Designing a minibinder against an HxlR family regulator

The target is an HxlR family transcriptional regulator from Actinomycetota.

Target sequence: MPTIDAVEAGPGRDTLLRDVMDRIGDKWSMAVICRLEEGPLRFNALRRAVDGITQRMLSITVRRLERDGLITRTVEPSLPPRVEYALTERGGSLHRVLADLVAWTEDNLDAILRDRESYDAAHPEGAATSSPAASQAPRAS

Starting binder sequence: GIEDLIELANRAIEVAENGDLEEARRLLRELTKMFFELDDKLTNEADIKRLFKIYSSTYRKVKRLIREKAFEQALAQ

A model of the two together, with the target as the first chain:
């Protein structure tokens, strides 16, 4: 099938992917996913498990995650109604990817920072003004 | 109470380690149900935190075991 970019003037697939990734990667979404990996929870138990989240922010977060198919929301008809949140298979697979990314980052952080410093030294016009920070570091005292 | 949750948690782990995956999944559902019931009843903050720790750690462990054993069983087929 030919590409029809001229007919579709709105946001491209890359923009939509970036939007979903930014929304999913926020700290509240990650925290909720991590807690639900450890089992289904009701709203109040989930709020207690995510330090610092407000009720309003938790409501927003779970609606977004449900909309993207990363969690399920199940309403048990009782008095009062009981609402359970759980990861979907997609949510679980995303959690595993996120956990691996964090682990990779932790394993590589020092090397990345060293390479960033080397790059910045070789490209001072792009990274920062010429800095004597390395020459100002303590010498063998 | 919490003692009953601990017994169920230990049983779920044992069953998952033995590779009886359908029973392990059933016991996880029972564990979640018992967690909800106890969480509704308990008012002591230390007991609620202890309850949550037991539930979350057990669920994570049993879920991991189920995944590992299911993969092993698929390879054996």
């Amino acid at each position: 099938m030919p590409t029809i970019d001229a007919v579709e003037a709105g946001p491209g697939r890359d923009t939509l992917l970036r939007d979903v990734m930014d929304r999913i990667g926020d700290k509240w979404s990650m925290a909720v996913i991590c807690r639900l990996e450890e089992g289904p929870l009701r709203f109040n138990a989930l709020r207690r498990a995510v330090d610092g989240i407000t009720q309003r922010m938790l409501s927003i977060t779970v609606r977004r995650l449900e909309r993207d198919g990363l969690i399920t929301r199940t309403v048990e008809p009782s008095l009062p109604p009981r609402v359970e949140y759980a990861l979907t298979e997609r949510g679980g697979s995303l959690h595993r990817v996120l956990a691996d990314l964090v682990a990779w980052t932790e394993d590589n952080l020092d090397a990345i920072l060293r390479d960033r410093e080397s790059y910045d030294a070789a490209h001072p016009e792009g990274a920062a003004t010429s800095s004597p920070a390395a020459s100002q570091a303590p010498r063998a005292s | 109470g919490i003692e009953d949750l601990i017994e169920l948690a230990n049983r779920a782990i044992e069953v998952a380690e033995n590779g009886d995956l359908e029973e392990a999944r059933r016991l996880l559902r029972e564990l979640t149900k018992m967690f909800f019931e106890l969480d509704d009843k308990l008012t002591n903050e230390a007991d609620i935190k202890r309850l949550f720790k037991i539930y979350s750690s057990t669920y994570r462990k049993v879920k991991r075991l189920i995944r590992e054993k299911a993969f092993e069983q698929a390879l054996a087929q």

All structures here are computer models, and every effect on binding is predicted from them rather than measured.

1. F35Y, Y55N and S56P are evaluated together, and the prediction is strongly unfavorable relative to the starting design, which remains the current lead. No reliable binding pose emerges. In the lead, binder F35 and Y55 rest against target L41, Y55 also hydrogen-bonds to the target's P40 backbone, and S56 touches target E38. Asparagine shortens the reach of position 55 and proline may disrupt helix 3, but the three effects cannot be separated.

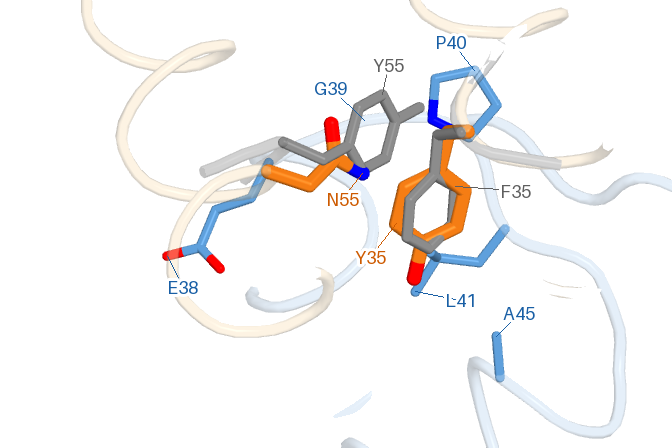
Y55N and F35Y overlaid on the lead's pose near target G39, P40 and L41, with old side chains gray, new ones orange and target residues blue. Only one of the repeated predictions is pictured each time, with dashes for its possible hydrogen bonds; some don't hold up in repeat predictions, and the text doesn't count them.

2. Introduced into the binder, S56A and R60F give a predicted affinity that is badly compromised. Both original residues meet target E38, the serine by packing and the arginine through a salt bridge. The swaps take two polar groups away from this acidic side chain, though the model cannot place the variant well enough to show which matters.

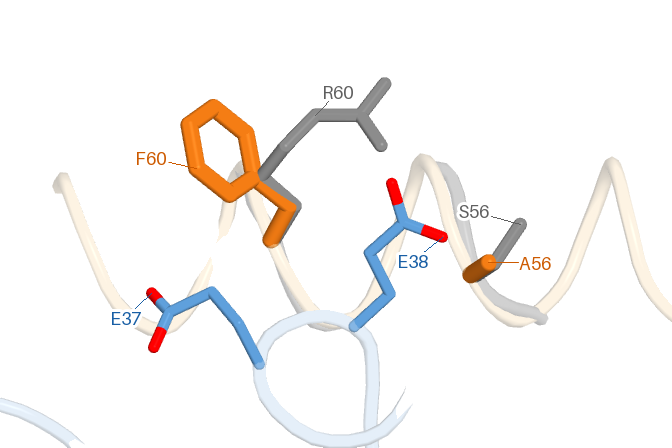
R60F and S56A overlaid on the lead's pose beside target E37 and E38.

3. Three changes are made to the binder: D39L, S56A and K63Q. The predicted outcome is a steep decline, with no dependable pose. In the lead, binder D39 pairs with target R48, and binder K63 with target E37. Neutral replacements cannot form these salt bridges, a plausible cost on top of any from S56A.

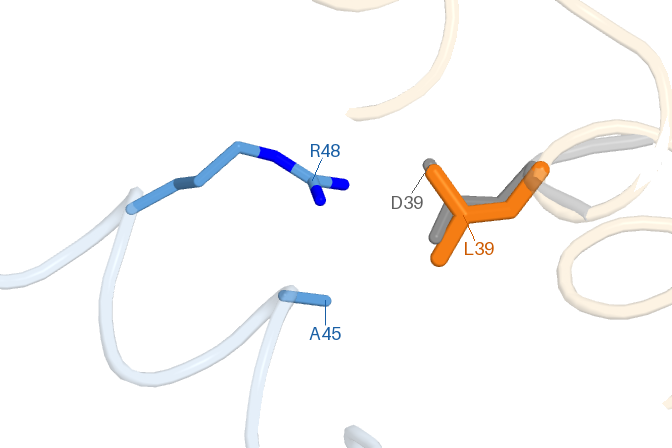
D39L overlaid on the lead's pose near target A45 and R48.

4. Y55F, Y59K and K63I leave the design a much weaker binder in the model, which finds no convincing complex. Phenylalanine lacks the hydroxyl that can bond to the target's P40 backbone, lysine replaces a ring lying across target E38, G39 and P40, and isoleucine cannot pair with target E37. Any of these losses could contribute.

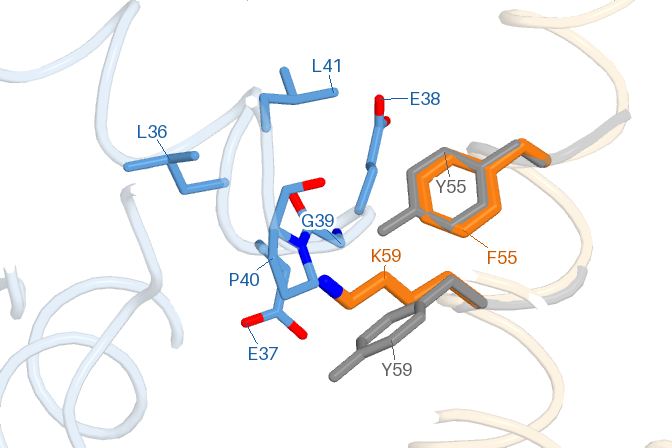
Y59K and Y55F overlaid on the lead's pose along target residues L36 to L41.

5. Binding is next assessed for the variant with F36I, F52Y and R67Q, which is expected to bind far less strongly than the current lead. Its pose is unresolved. Originally, binder F36 packs against target P40, L41, R42 and E84, F52 against target L41 and A49, and R67 sits near the like-charged target R96. Altering two packing residues at once may unsettle the fit.

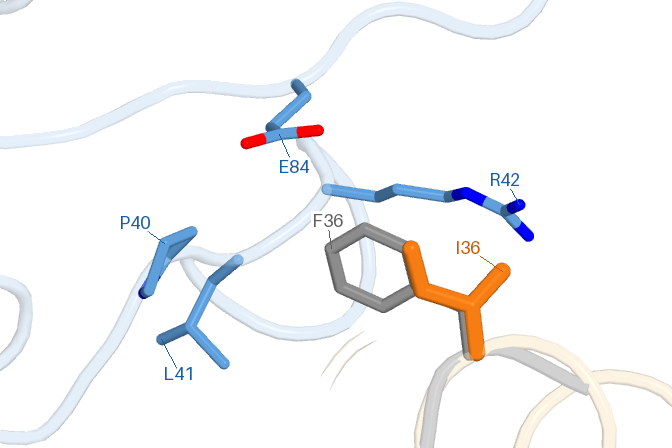
F36I overlaid on the lead's pose among target P40, L41, R42 and E84.

6. For T32Y alone, predicted affinity is sharply down. The binder's threonine, on helix 2, touches target P40, while the tyrosine variant has no trustworthy pose. The larger ring might crowd its neighbors in this particular sequence, but there are no new contacts to confirm that.

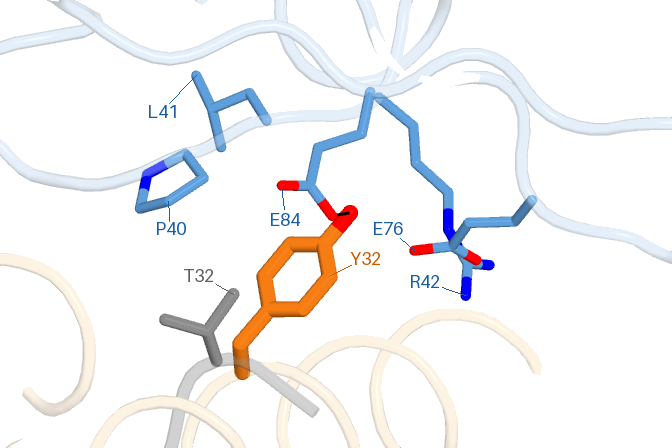
T32Y near target P40, E76 and E84.

7. F52Y is evaluated by itself, and the computed call is unfavorable. The binder's phenylalanine packs against target L41 and A49, whereas the tyrosine hydrogen-bonds to target R48 instead. In this setting, the new polar contact apparently fails to repay the lost nonpolar packing.

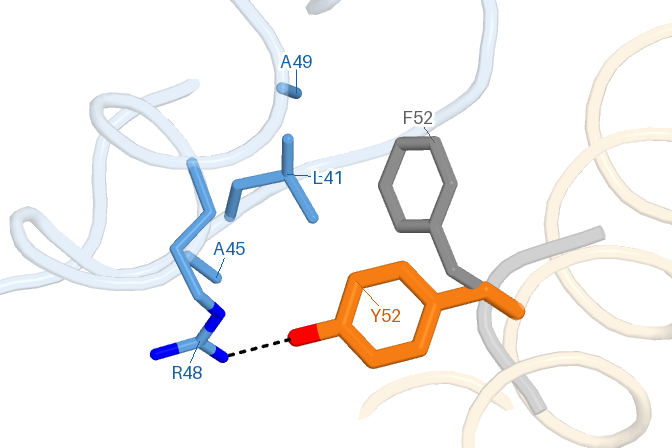
F52Y beside target L41, A45, R48 and A49.

8. Together, D39G, D40E and R67Q give a modelled affinity that is greatly reduced, and no clear pose. Glycine removes the binder's salt bridge to target R48 and tends to destabilize helices. Glutamate keeps the charge with which binder D40 engages target R42 and R82, but holds it farther out. Either could outweigh any relief of repulsion near target R96.

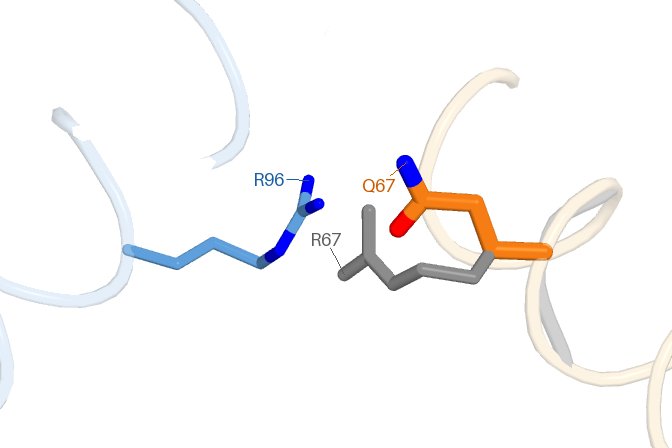
R67Q overlaid on the lead's pose near target R96.

9. A single change is made, Y59K, and the predicted result is a large decline. The binder's tyrosine covers target E38, G39 and P40, where a helix runs into a loop, and with lysine no stable placement is found. Although acidic residues are close, this spot seems to need a broad ring more than a positive charge.

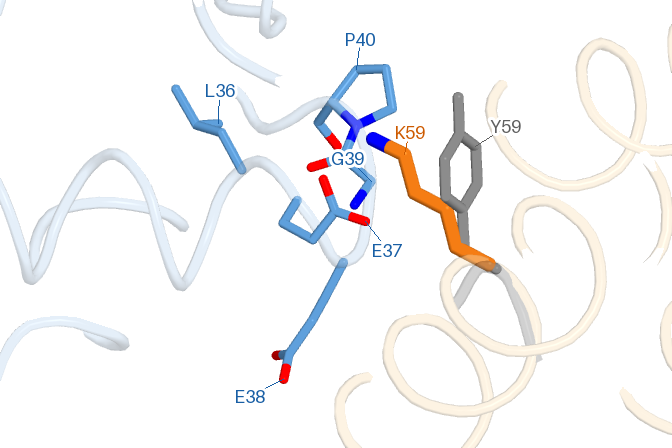
Y59K overlaid on the lead's pose along target residues L36 to P40.

10. Y55R leaves a binder that is predicted to be weaker. Arginine still packs against target G39 and L41, and trades the backbone hydrogen bond at P40 for ones at R35, E38 and G39. Binder S56 and K63 gain hydrogen bonds too, while F52 shifts from target L41 to A45. Extra polar contacts seem a poor substitute for aromatic cover of L41.

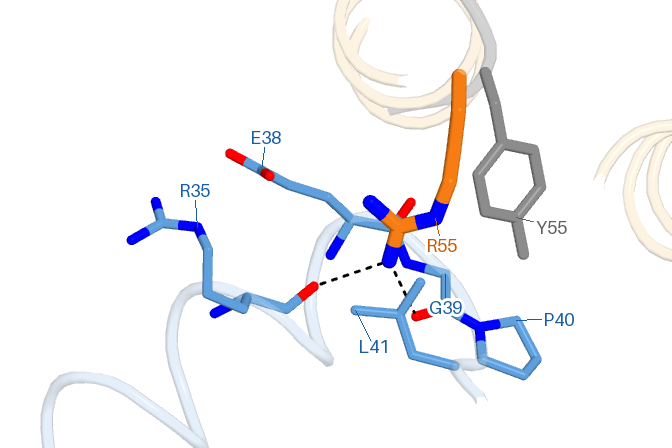
Y55R near target R35, E38, G39, P40 and L41.

11. Assessed on its own, R67Q is expected to bind about as strongly as the current lead, and it is not kept. Glutamine removes the like-charge approach to target R96 and makes no lasting contact. That repulsion therefore seems minor, which points to the other swaps as the trouble in variants 5 and 8.

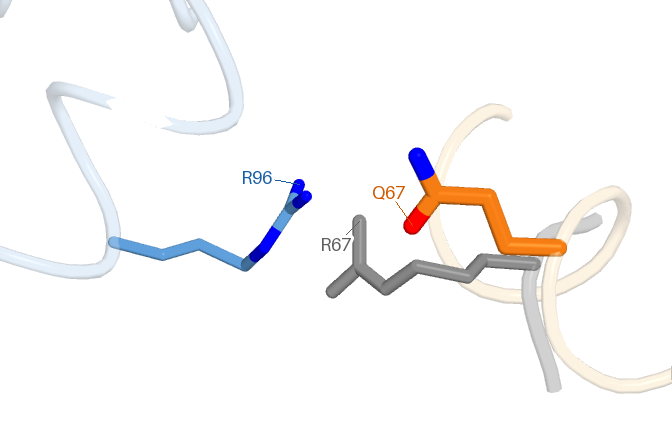
R67Q near target R96.

12. With T32Y, F36N and F52Y combined, predicted affinity is up, and this variant becomes the current lead. Binder Y32 keeps target P40, reaches E76 and E84 on the target's strands, and hydrogen-bonds to E76. N36 exchanges broad packing for hydrogen bonds with target R42. Y52 touches target A45 and bonds to R48, while binder K63 loses its salt bridge to E37. Both tyrosine swaps fared poorly alone, so context matters: perhaps the smaller N36 makes room for Y32, although F36N is never tested singly.

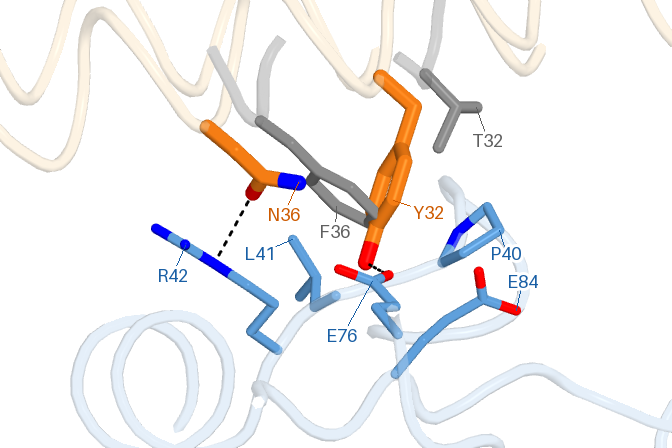
F36N and T32Y among target P40, L41, R42, E76 and E84.

13. Y59W is evaluated on this new background, and the prediction is favorable, so it is carried forward. Tryptophan lies on the same target residues as tyrosine: E38, G39 and P40. Its larger ring may cover them a little better, but the unchanged set of partners does not itself explain the gain.

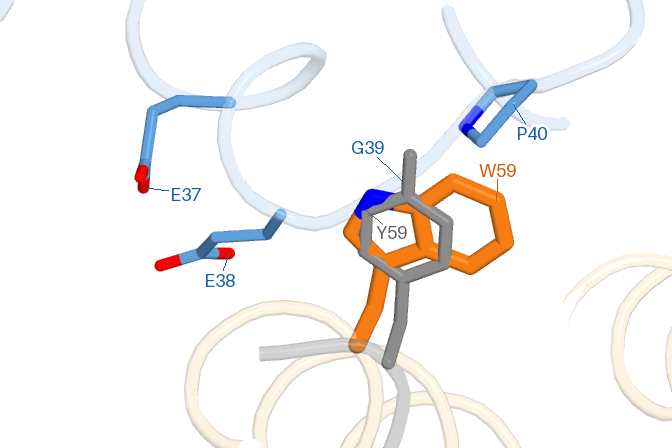
Y59W against target E37, E38, G39 and P40.

14. D39P and R60A give a computed affinity that is severely compromised, and the pose is no longer well defined. Binder R60 only grazes target E37 and E38 in the current lead, whereas D39 forms a salt bridge with target R48. Proline removes that charge and can distort helix 2, making it the likelier culprit.

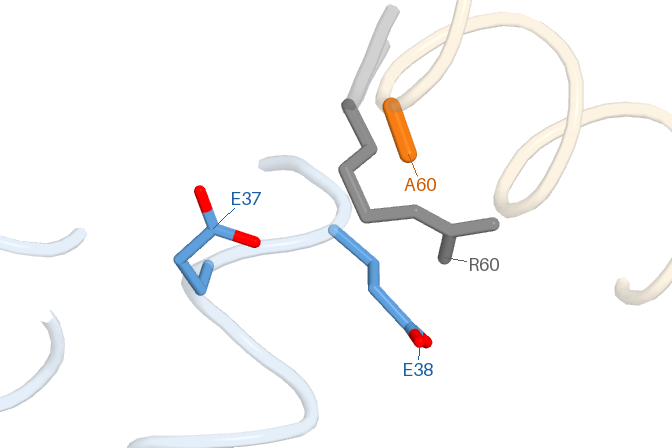
R60A near target E37 and E38.

15. Two changes are made, L5I and I48W. The predicted outcome is an improvement, and both pass into the current lead. Binder position 5 has no steady target contact before or after. Position 48 also had none, but tryptophan reaches A45, R48 and A49 on a target helix. Binder F35 picks up target A45, and Y52 leaves A45 and R48 to settle on L41 and A49. This enlarged nonpolar patch is the probable explanation, though neither swap is isolated.

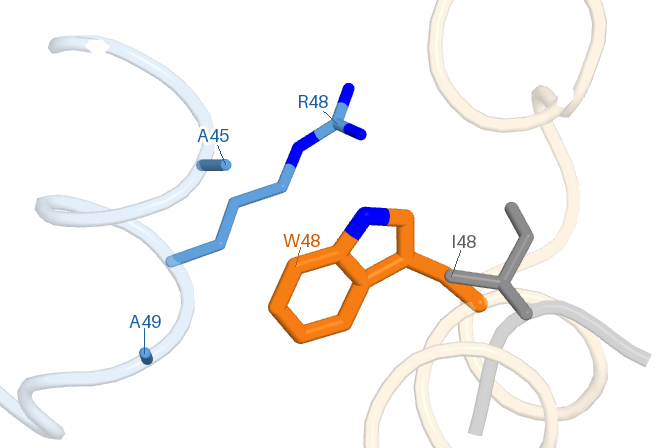
I48W against target A45, R48 and A49.

16. W59Y leaves an about equally good binder by prediction, and the current lead keeps its tryptophan. Both rings pack against target E38, G39 and P40. This reversal of variant 13 suggests that tryptophan's advantage is small or depends on the rest of the sequence.

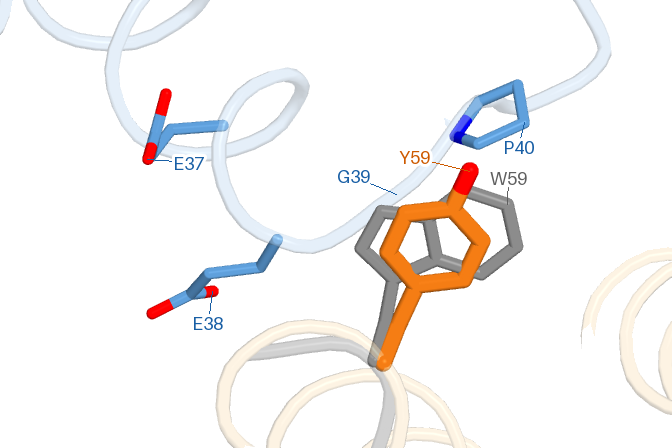
W59Y against target E37, E38, G39 and P40.

17. The variant carrying L42Y and S56Y is assessed and is expected to bind much less strongly than the current lead. Binder position 42, in a loop, goes from brushing target R48 to a backbone hydrogen bond with it. Position 56 still touches target E38. A bulky ring may fit badly where serine sat, but the contacts do not account for so large a drop.

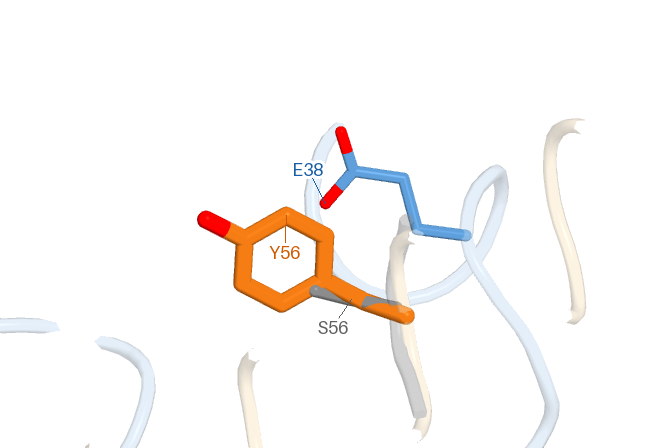
S56Y beside target E38.

18. For R60Y, predicted affinity is essentially flat, and the current lead stands. Binder R60, which in this lead forms a salt bridge with target E38, gives way to a ring that hardly meets it. That bridge appears dispensable here.

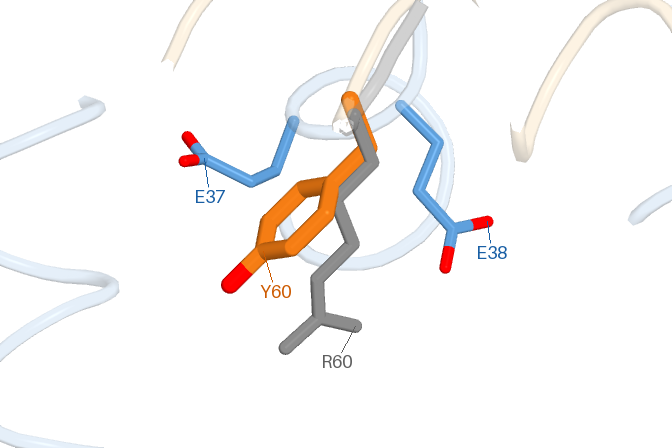
R60Y near target E37 and E38.

19. Y32F, D39N and Y52W are evaluated together, and the predicted effect is strongly unfavorable. F32 loses the hydrogen bond to target E76 and leans toward L41 and R42. N39 touches target A45 and makes a backbone hydrogen bond with R48, but gives up salt bridges to R42 and R48. W52 keeps target L41 and moves from A49 to E38. Binder D40 also loses target R42, so a weakened charge network is a reasonable, unproven explanation.

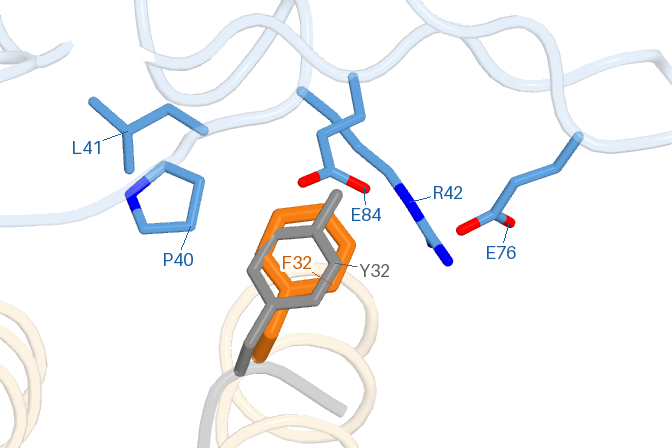
Y32F among target P40, L41, R42, E76 and E84.

The best design overall is variant 15, which carries L5I, T32Y, F36N, I48W, F52Y and Y59W. It is predicted to bind far better than the start, with a confidently modelled interface.

Final binder sequence: GIEDIIELANRAIEVAENGDLEEARRLLRELYKMFNELDDKLTNEADWKRLYKIYSSTWRKVKRLIREKAFEQALAQ

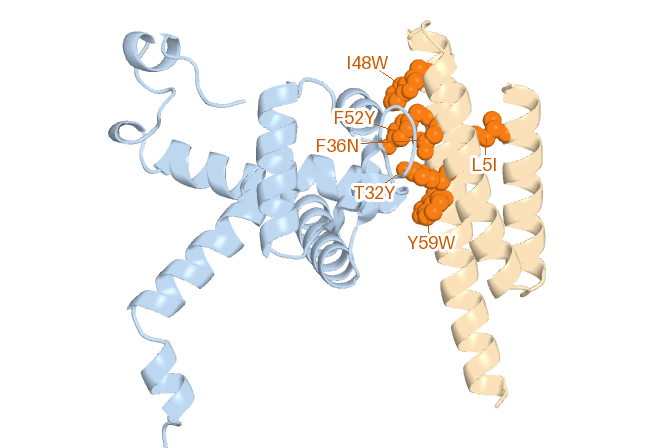
The final complex, with the target pale blue, the binder pale orange and side chains that differ from the start shown as orange spheres.

The predictions favor aromatic cover of the target's E38 to L41 stretch and the neighboring helix. On the binder, that means tyrosine or tryptophan at 59, tyrosine at 55 bonding to the target's P40 backbone, and F35, W48 and Y52 over target L41, A45 and A49. Y32, which reaches target E76, is favored in the company of N36 and Y52, with the small polar N36 engaging target R42.

Around these rings, the models favor aspartates at binder 39 and 40 facing target R42, R48 and R82. They also retain a small serine at 56 and lysine at 63 beside target E38 and E37, although these four positions are only ever changed in combination with others. Binder positions 60 and 67 look more tolerant. The predictions argue against long basic side chains at 55 or 59, prolines in the contacting helices, and giving up nonpolar packing merely to add hydrogen bonds.